# Nanobody substitutions at a helical face of AmmeMemoRadiSam system protein B

A phenylalanine stands among the charged side chains of one helix in AmmeMemoRadiSam system protein B from Thermococci. It is the only aromatic residue in the site considered here, which spans that helix and the neighbouring strands. All structures and binding effects described below are predicted by computation, and none has been measured.

The target sequence, which may be one domain of the protein: MVIASTDMMHYGYAYGYMPFRARGDDLLGRIREWDFRVIQKILEFDYKGMFDEIRKMDHTMCGPGGVATAIVFSRLSGAVEAEVLHYTTSFEVSRSTDAIVGYVSIVMRKA

The starting binder, a nanobody of 113 residues: DVQLQASGGGSVQAGGSLRLSCVASQNISGLNYVGWYRQVPGSQRERVALIGPFSTDYAGSVEGRFTISRDNAKNSIYLQMNNLKPEDSAVYYCRAVNLRNYWGQGTQVTVSS

The predicted pose of the binder on its target:
Amino acid sequence: MVIASTDMMHYGYAYGYMPFRARGDDLLGRIREWDFRVIQKILEFDYKGMFDEIRKMDHTMCGPGGVATAIVFSRLSGAVEAEVLHYTTSFEVSRSTDAIVGYVSIVMRKA
Amino acid sequence: DVQLQASGGGSVQAGGSLRLSCVASQNISGLNYVGWYRQVPGSQRERVALIGPFSTDYAGSVEGRFTISRDNAKNSIYLQMNNLKPEDSAVYYCRAVNLRNYWGQGTQVTVSS
């Protein structure tokens, strides 16, 4: 069993990264969708596709090399399933839209 | 778990059209992505199209010819395939992404020249 956790999008004026604008109700949904563009490659164990999406999106994910290492190690260890254990944003605590960070934990395991 | 049932495959001549359907066992309105992939024997499964709540994404080889859509009331995902080419022949799979990947059984599409 391998667990990868990382910061995903760093959205807002404070980070200089606003690939879209949205009203408050839709903003968190758009941030989640943006992050899942990368996460869905991780769920396929596709670390090359993960890097391709990050590059295309100019995504702000922290430590993608560490996540790629986790993917490779898990596959060599016989992992066949990947699952998001938790996805959340800093908005759940700070309630600020000036700077929002996505967070994900993913487990990779044998069947 | 989400179960997915794909249908609508078949044989058609080049230039023709087909519409694939995929029915999910659960409400799809809360899913992060749904989409279609295809695979020819001996090759890796490749992305054809993905649709999320706010965006769509197509492989370059099908853009302008294929249209993905979803009907949340029917828990269904569709792929309208127009101007089909022999290179579009493959087994087509639907995929749903929530916290996990879920795959449907494939439906064969065969395009003859």

Numbering runs sequentially along each chain, not by an antibody scheme. At the start, the binder's CDR1 loop lies against that phenylalanine, target F36. CDR2 gathers around target E33, while CDR3 reaches from target Q40, L43 and E44 to the strand bearing E83 and V84. Each mutant is made from, and compared with, the best design so far, called the working design.

(1) G52F places a large aromatic side chain in CDR2, where glycine only grazes target E33. Predicted affinity rises, and the mutant becomes the working design. The ring lies against target E33, F36, R37 and Q40, and the binder shifts: its Y33 trades target E33 and R37 for Q40, and its Y37 gains a hydrogen bond to target E44. Filling vacant space along the helix probably accounts for the gain, although the shift may contribute.

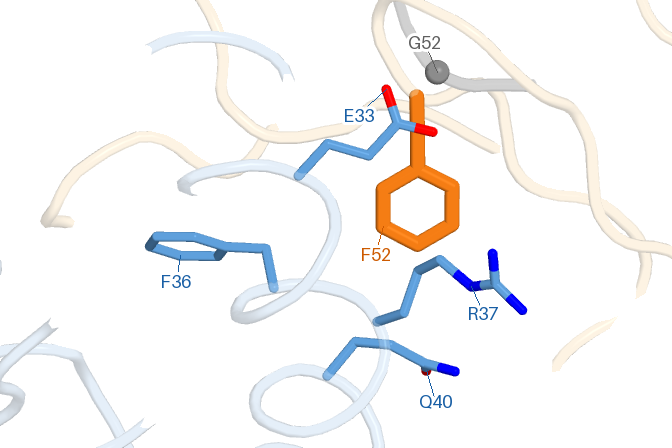
G52F beside target E33, F36, R37 and Q40, with the old residue gray, the new one orange and target residues blue. Here and below, any dashes link polar atoms that lie close in one sampled model; the text follows the consensus of the predictions, so the two can differ.

(2) P53R replaces a CDR2 proline that rests on target E33. Predicted affinity falls sharply. The arginine forms a salt bridge with target D26 and a backbone hydrogen bond to E33, while binder L99 loses its packing against target V84. The new polar contacts may be worth less than the loop shape that proline imposes.

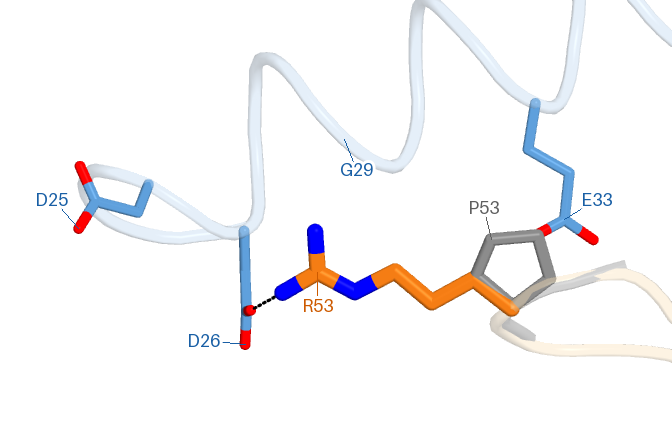
P53R with target D25, D26, G29 and E33.

(3) F54M exchanges the CDR2 ring covering target G29, R30 and E33 for a flexible chain. The result is a fall in predicted affinity. Methionine keeps the backbone hydrogen bond to target E33 but packs against R30 alone. Because target G29 has no side chain, the helix there probably offers a flat patch better suited to a ring.

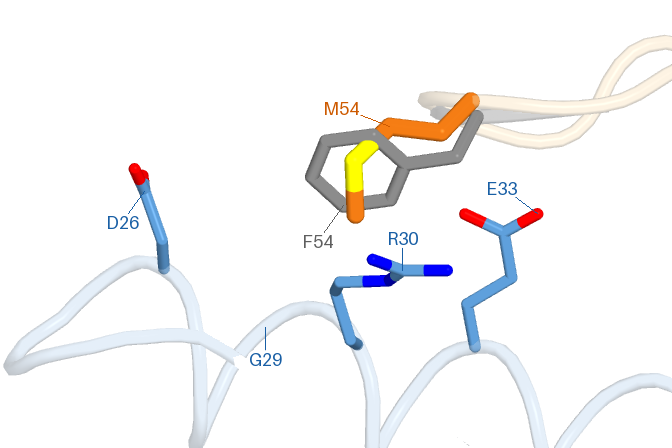
F54M beside target D26, G29, R30 and E33.

(4) Y33F removes the hydroxyl from a CDR1 tyrosine in contact with target F36 and Q40. Predicted affinity is about the same, and the working design keeps tyrosine. Phenylalanine preserves both contacts and also reaches target L43, so the hydroxyl appears dispensable in this pose.

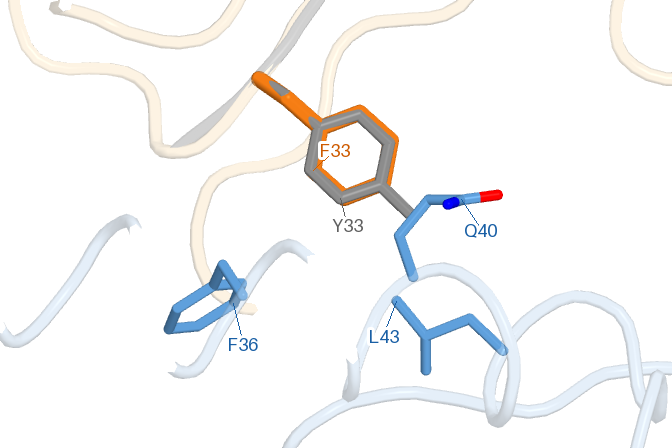
Y33F with target F36, Q40 and L43.

(5) P53N puts a small amide in place of the proline next to target E33. Predicted affinity falls steeply. The mutant cannot be placed reliably on the target, so no contacts explain the result. As with arginine, losing proline's restraint on the backbone is a plausible cause.

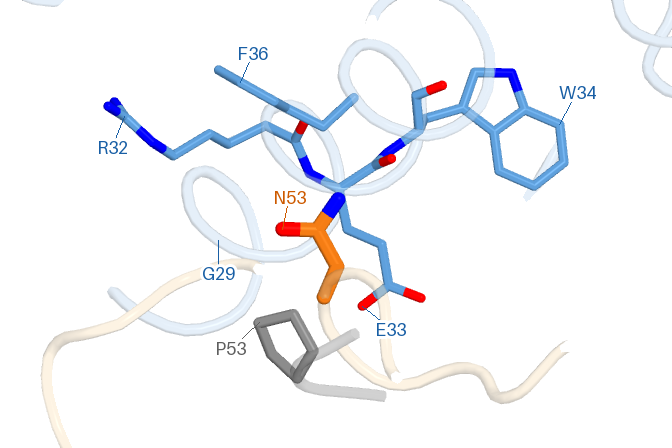
P53N overlaid on the working design's pose, near target G29, R32, E33 and F36.

(6) L50K introduces a positive charge where the binder's leucine leans on target Q40. A large fall in predicted affinity follows, and the binding arrangement becomes uncertain. The cost of partly burying a charge could be responsible, but there are no dependable contacts to support that inference.

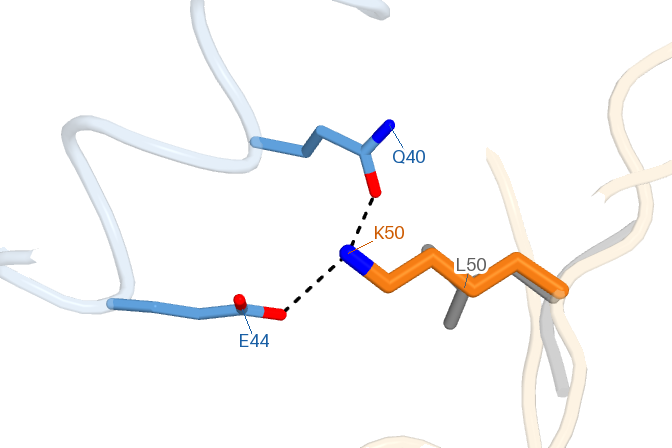
L50K with target Q40 and E44.

(7) Y33H and P53H install histidines in two loops, replacing the tyrosine on target F36 and Q40 and the proline on target E33. Predicted affinity falls heavily, and no trustworthy pose emerges. The earlier proline mutants suggest that P53H could be sufficient, though the effect of Y33H cannot be separated from it.

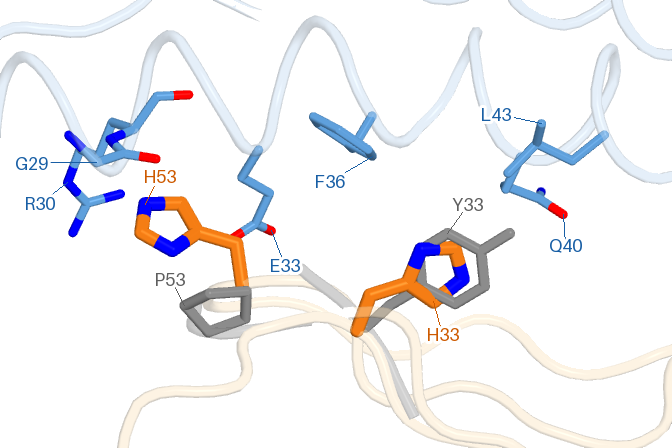
Y33H and P53H overlaid on the working design's pose, near target E33, F36 and Q40.

(8) S55N and N101L alter CDR2 and CDR3 together. The serine hydrogen-bonds to target E33 through both backbone and side chain, while the asparagine bonds to target A82 and E83. Predicted affinity falls. Binder N55 keeps only the side-chain bond, and L101 settles against target L43 and E44. Elsewhere, binder R95 gains bonds to target Q40 and E44, while CDR1 loses some packing. With gains and losses so mixed, neither substitution can be blamed alone.

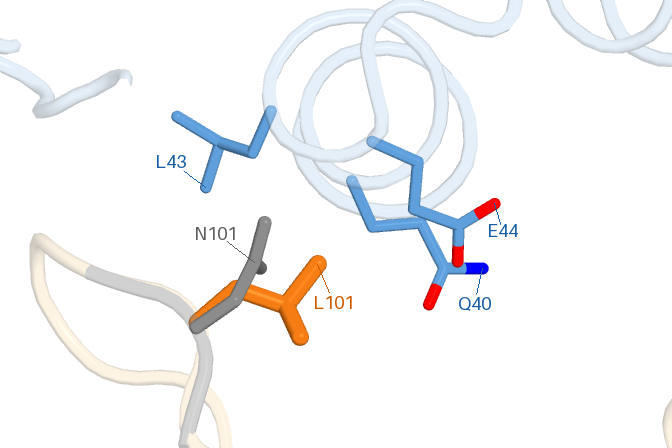
N101L near target Q40, L43 and E44, with the earlier binder overlaid on the mutant's pose.

(9) Y33I and L99N replace the tyrosine on target F36 and Q40 and a CDR3 leucine paired, backbone to backbone, with target V84. Predicted affinity rises, and both substitutions enter the working design. The new residues keep their predecessors' contacts. Around them, binder S55 gains a hydrogen bond to target R37, binder R95 bonds to target Q40, and binder R47 no longer sits near the like-charged target K41. Binder L50 and F52 lose some packing. The benefit may come from this resettling, but it cannot be assigned to either substitution.

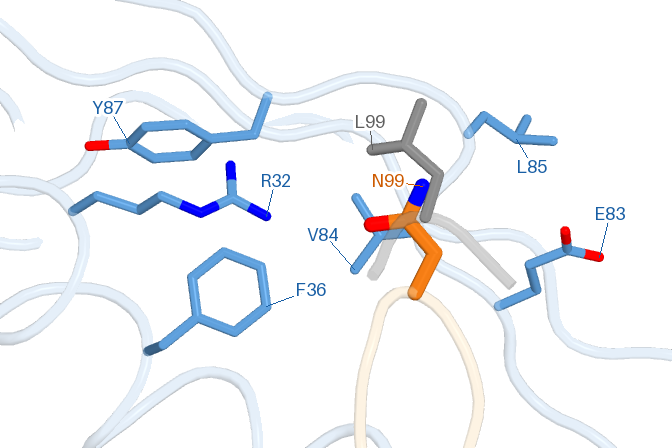
L99N with target R32, F36, E83, V84, L85 and Y87.

(10) F54Y adds a hydroxyl to the ring that now covers target D26, G29, R30 and E33. Predicted affinity holds roughly steady, so phenylalanine stays. Tyrosine retains all these contacts and adds a hydrogen bond to target D26, which perhaps only repays the bonds to water that it replaces.

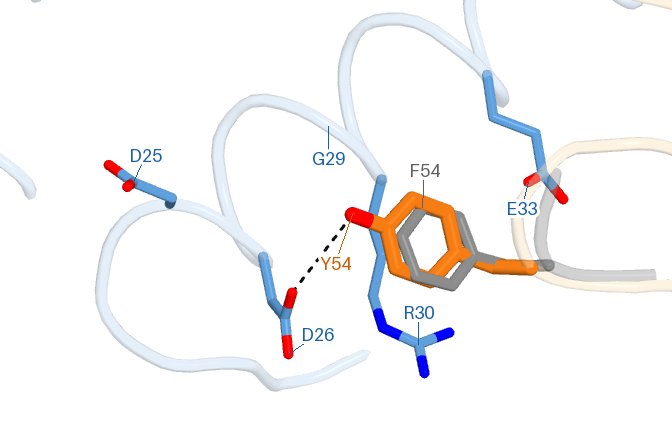
F54Y beside target D25, D26, G29, R30 and E33.

(11) S55D and N99H change the serine bonded to target E33 and R37 and the asparagine paired with target V84. Predicted affinity falls far below that of the working design. The binder adopts a different pose, with D55 forming a salt bridge to target R75 and H99 lying on target Q40. Repulsion between aspartate and target E33 could disfavor the former pose, although the histidine may also matter.

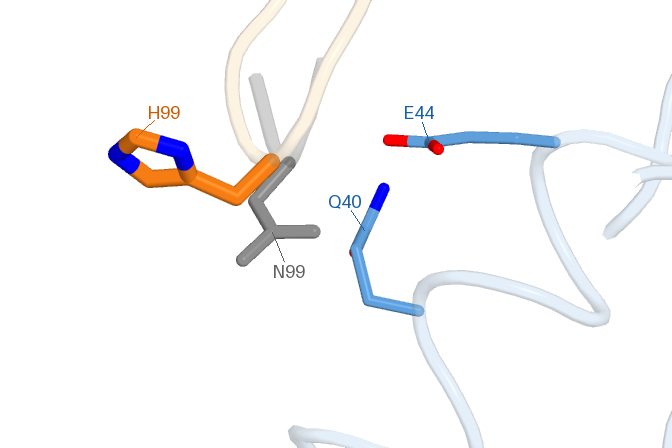
N99H near target Q40 and E44, with the earlier binder overlaid on the mutant's pose.

(12) N32H enlarges a CDR1 residue that only brushes target R32. There is no appreciable change in predicted affinity, and asparagine is retained. Histidine hydrogen-bonds to target R32 and lies against both it and F36, showing that added contacts need not bring a net benefit.

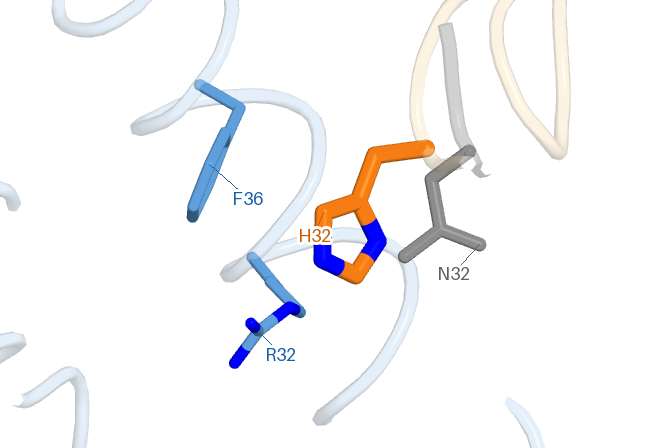
N32H with target R32 and F36.

(13) L50Q and F54V replace a leucine now scarcely in contact with target Q40 and the ring spanning target D26, G29, R30 and E33. Predicted affinity falls sharply. Glutamine hydrogen-bonds to target Q40, but valine keeps only the packing on target R30 and the backbone bond to E33. Lost ring coverage is a likely contributor, as with methionine, while the share due to L50Q is unknown.

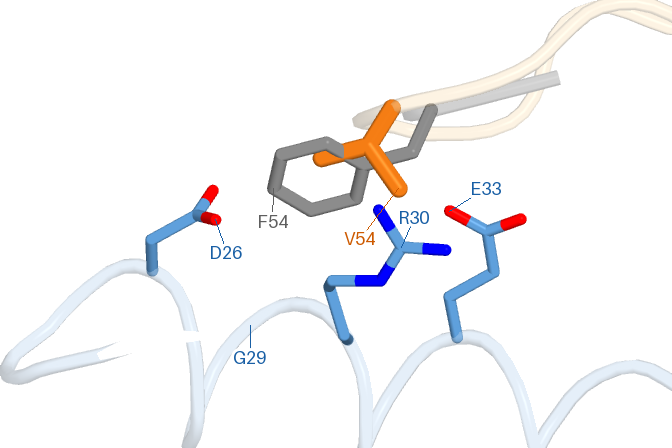
F54V beside target D26, G29, R30 and E33.

(14) N101G removes a CDR3 side chain that now makes only glancing contact with target L43, E44 and A82. The fall in predicted affinity is large. Glycine hardly reaches target E83, binder R95 loses its bond to the backbone of target Q40, and binder N99 stops packing against target V84. These wider losses suggest that glycine loosens the loop.

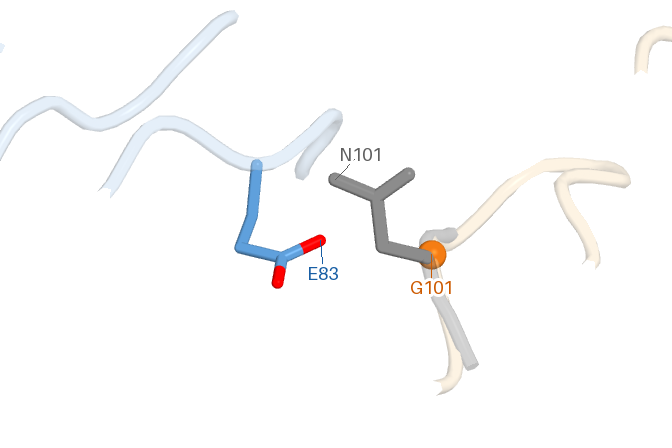
N101G near target E83, with the earlier binder overlaid on the mutant's pose.

(15) N32T and S55G change the asparagine at the edge of target R32 and the serine that bridges target E33 and R37. Together they bring a steep fall in predicted affinity. Threonine gains a hydrogen bond to target R32, but glycine loses the serine's bonds, and binder F54 slips off target D26. The missing serine hydroxyl is a reasonable suspect, though this mutant does not isolate it.

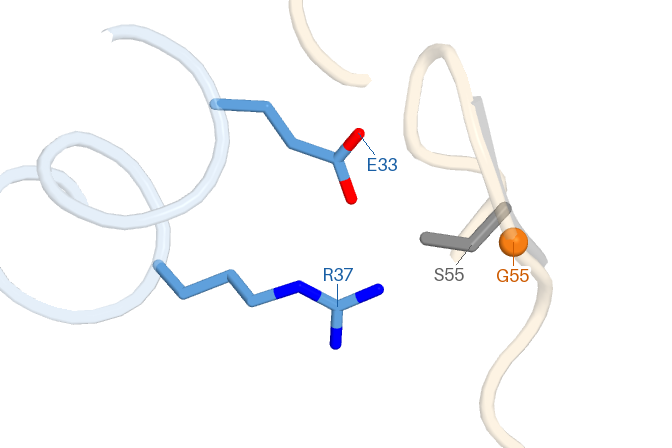
S55G with target E33 and R37.

(16) N32V makes the binder residue bordering target R32 branched and nonpolar. Predicted affinity falls. Valine rests on target F36 but has no side-chain group that can hydrogen-bond to R32. Since histidine is tolerated, this position may prefer a polar residue, or one without branching next to the backbone.

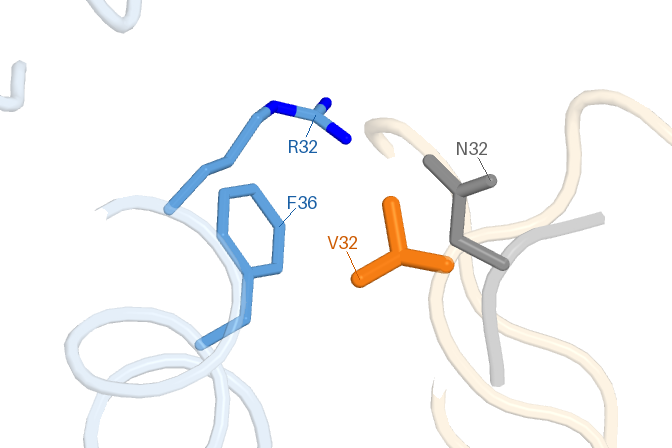
N32V beside target R32 and F36.

(17) F54K puts lysine in place of the ring over target D26, G29, R30 and E33. Predicted affinity falls greatly, and the binder has no well-defined placement. Despite the acidic residues nearby, a thin, charged chain is probably a poor substitute for a flat ring, and target R30 may repel it.

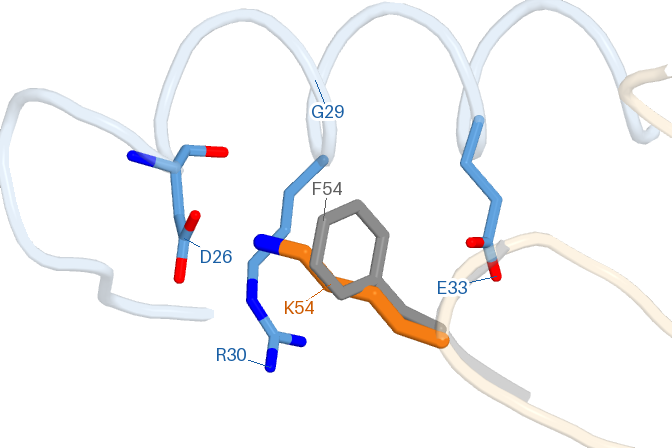
F54K overlaid on the working design's pose, near target D26, G29, R30 and E33.

(18) F54L offers the same patch, target D26, G29, R30 and E33, an aliphatic side chain. Predicted affinity falls with this change. Like methionine and valine, leucine keeps the backbone bond to target E33 but packs only against R30. Hydrophobicity alone seems insufficient, since only tyrosine matches phenylalanine here.

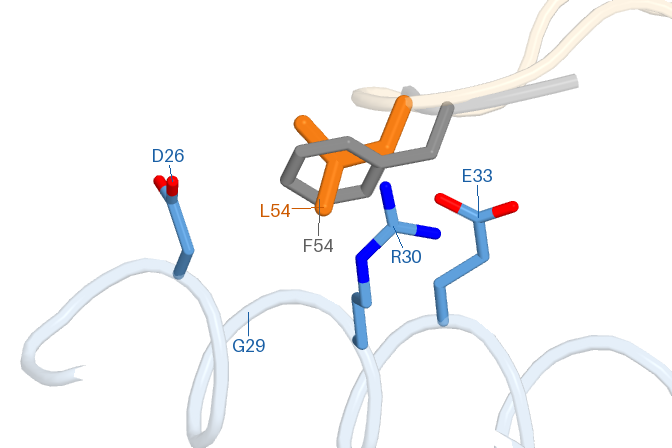
F54L with target D26, G29, R30 and E33.

(19) N101I places a branched hydrocarbon where asparagine lightly touches target L43, E44 and A82. Predicted affinity rises, and the substitution is kept. Isoleucine fits against target L43 and E44, probably burying nonpolar surface that outweighs the contacts binder R95 gives up. Leucine reaches the same residues in mutant 8, so the fall there may reflect S55N, the different background or leucine's shape.

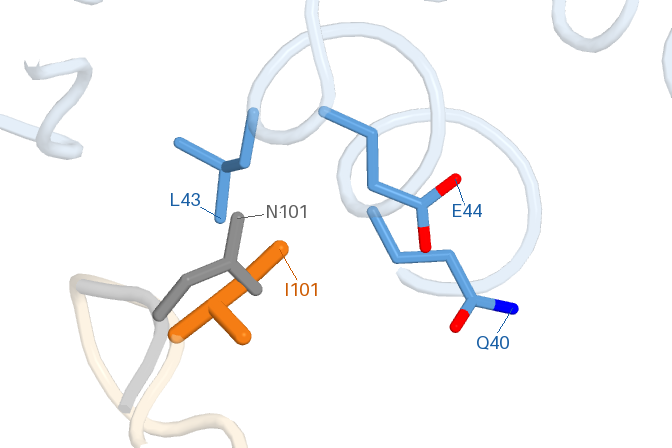
N101I beside target Q40, L43 and E44.

Mutant 19 is the best design overall. It carries Y33I, G52F, L99N and N101I, its interface is modelled with confidence, and its predicted affinity is far above that of the starting nanobody.

Its sequence: DVQLQASGGGSVQAGGSLRLSCVASQNISGLNIVGWYRQVPGSQRERVALIFPFSTDYAGSVEGRFTISRDNAKNSIYLQMNNLKPEDSAVYYCRAVNNRIYWGQGTQVTVSS

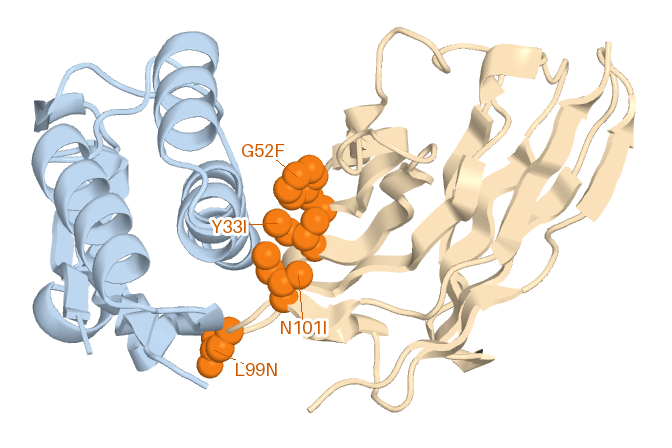
The final complex, with the target pale blue, the binder pale orange and the side chains that differ from the start as orange spheres.

The predictions favor a binder whose CDR2 closely covers the helix around target E33. That means phenylalanine at binder position 52, proline at 53, an aromatic ring at 54 over target G29 and R30, and serine at 55 bonding to target E33 and R37. The case for serine is less direct, because it is only ever replaced alongside another residue. In CDR1, asparagine or histidine serves at position 32, and position 33 accepts tyrosine, phenylalanine or, together with L99N, isoleucine.

In CDR3, the favored design pairs the backbone of binder residue 99 with target V84 and sets isoleucine 101 against target L43 and E44. Binder R95 and R100 form salt bridges with target E44 and E83, respectively, although neither is tested by substitution. The predictions argue against replacing binder P53, removing the ring at 54, putting lysine at 50, valine at 32 or glycine at 101, and probably against aspartate or glycine at 55. On the whole, they reward nonpolar bulk where the binder fits the helix loosely more than they reward an extra hydrogen bond at the rim.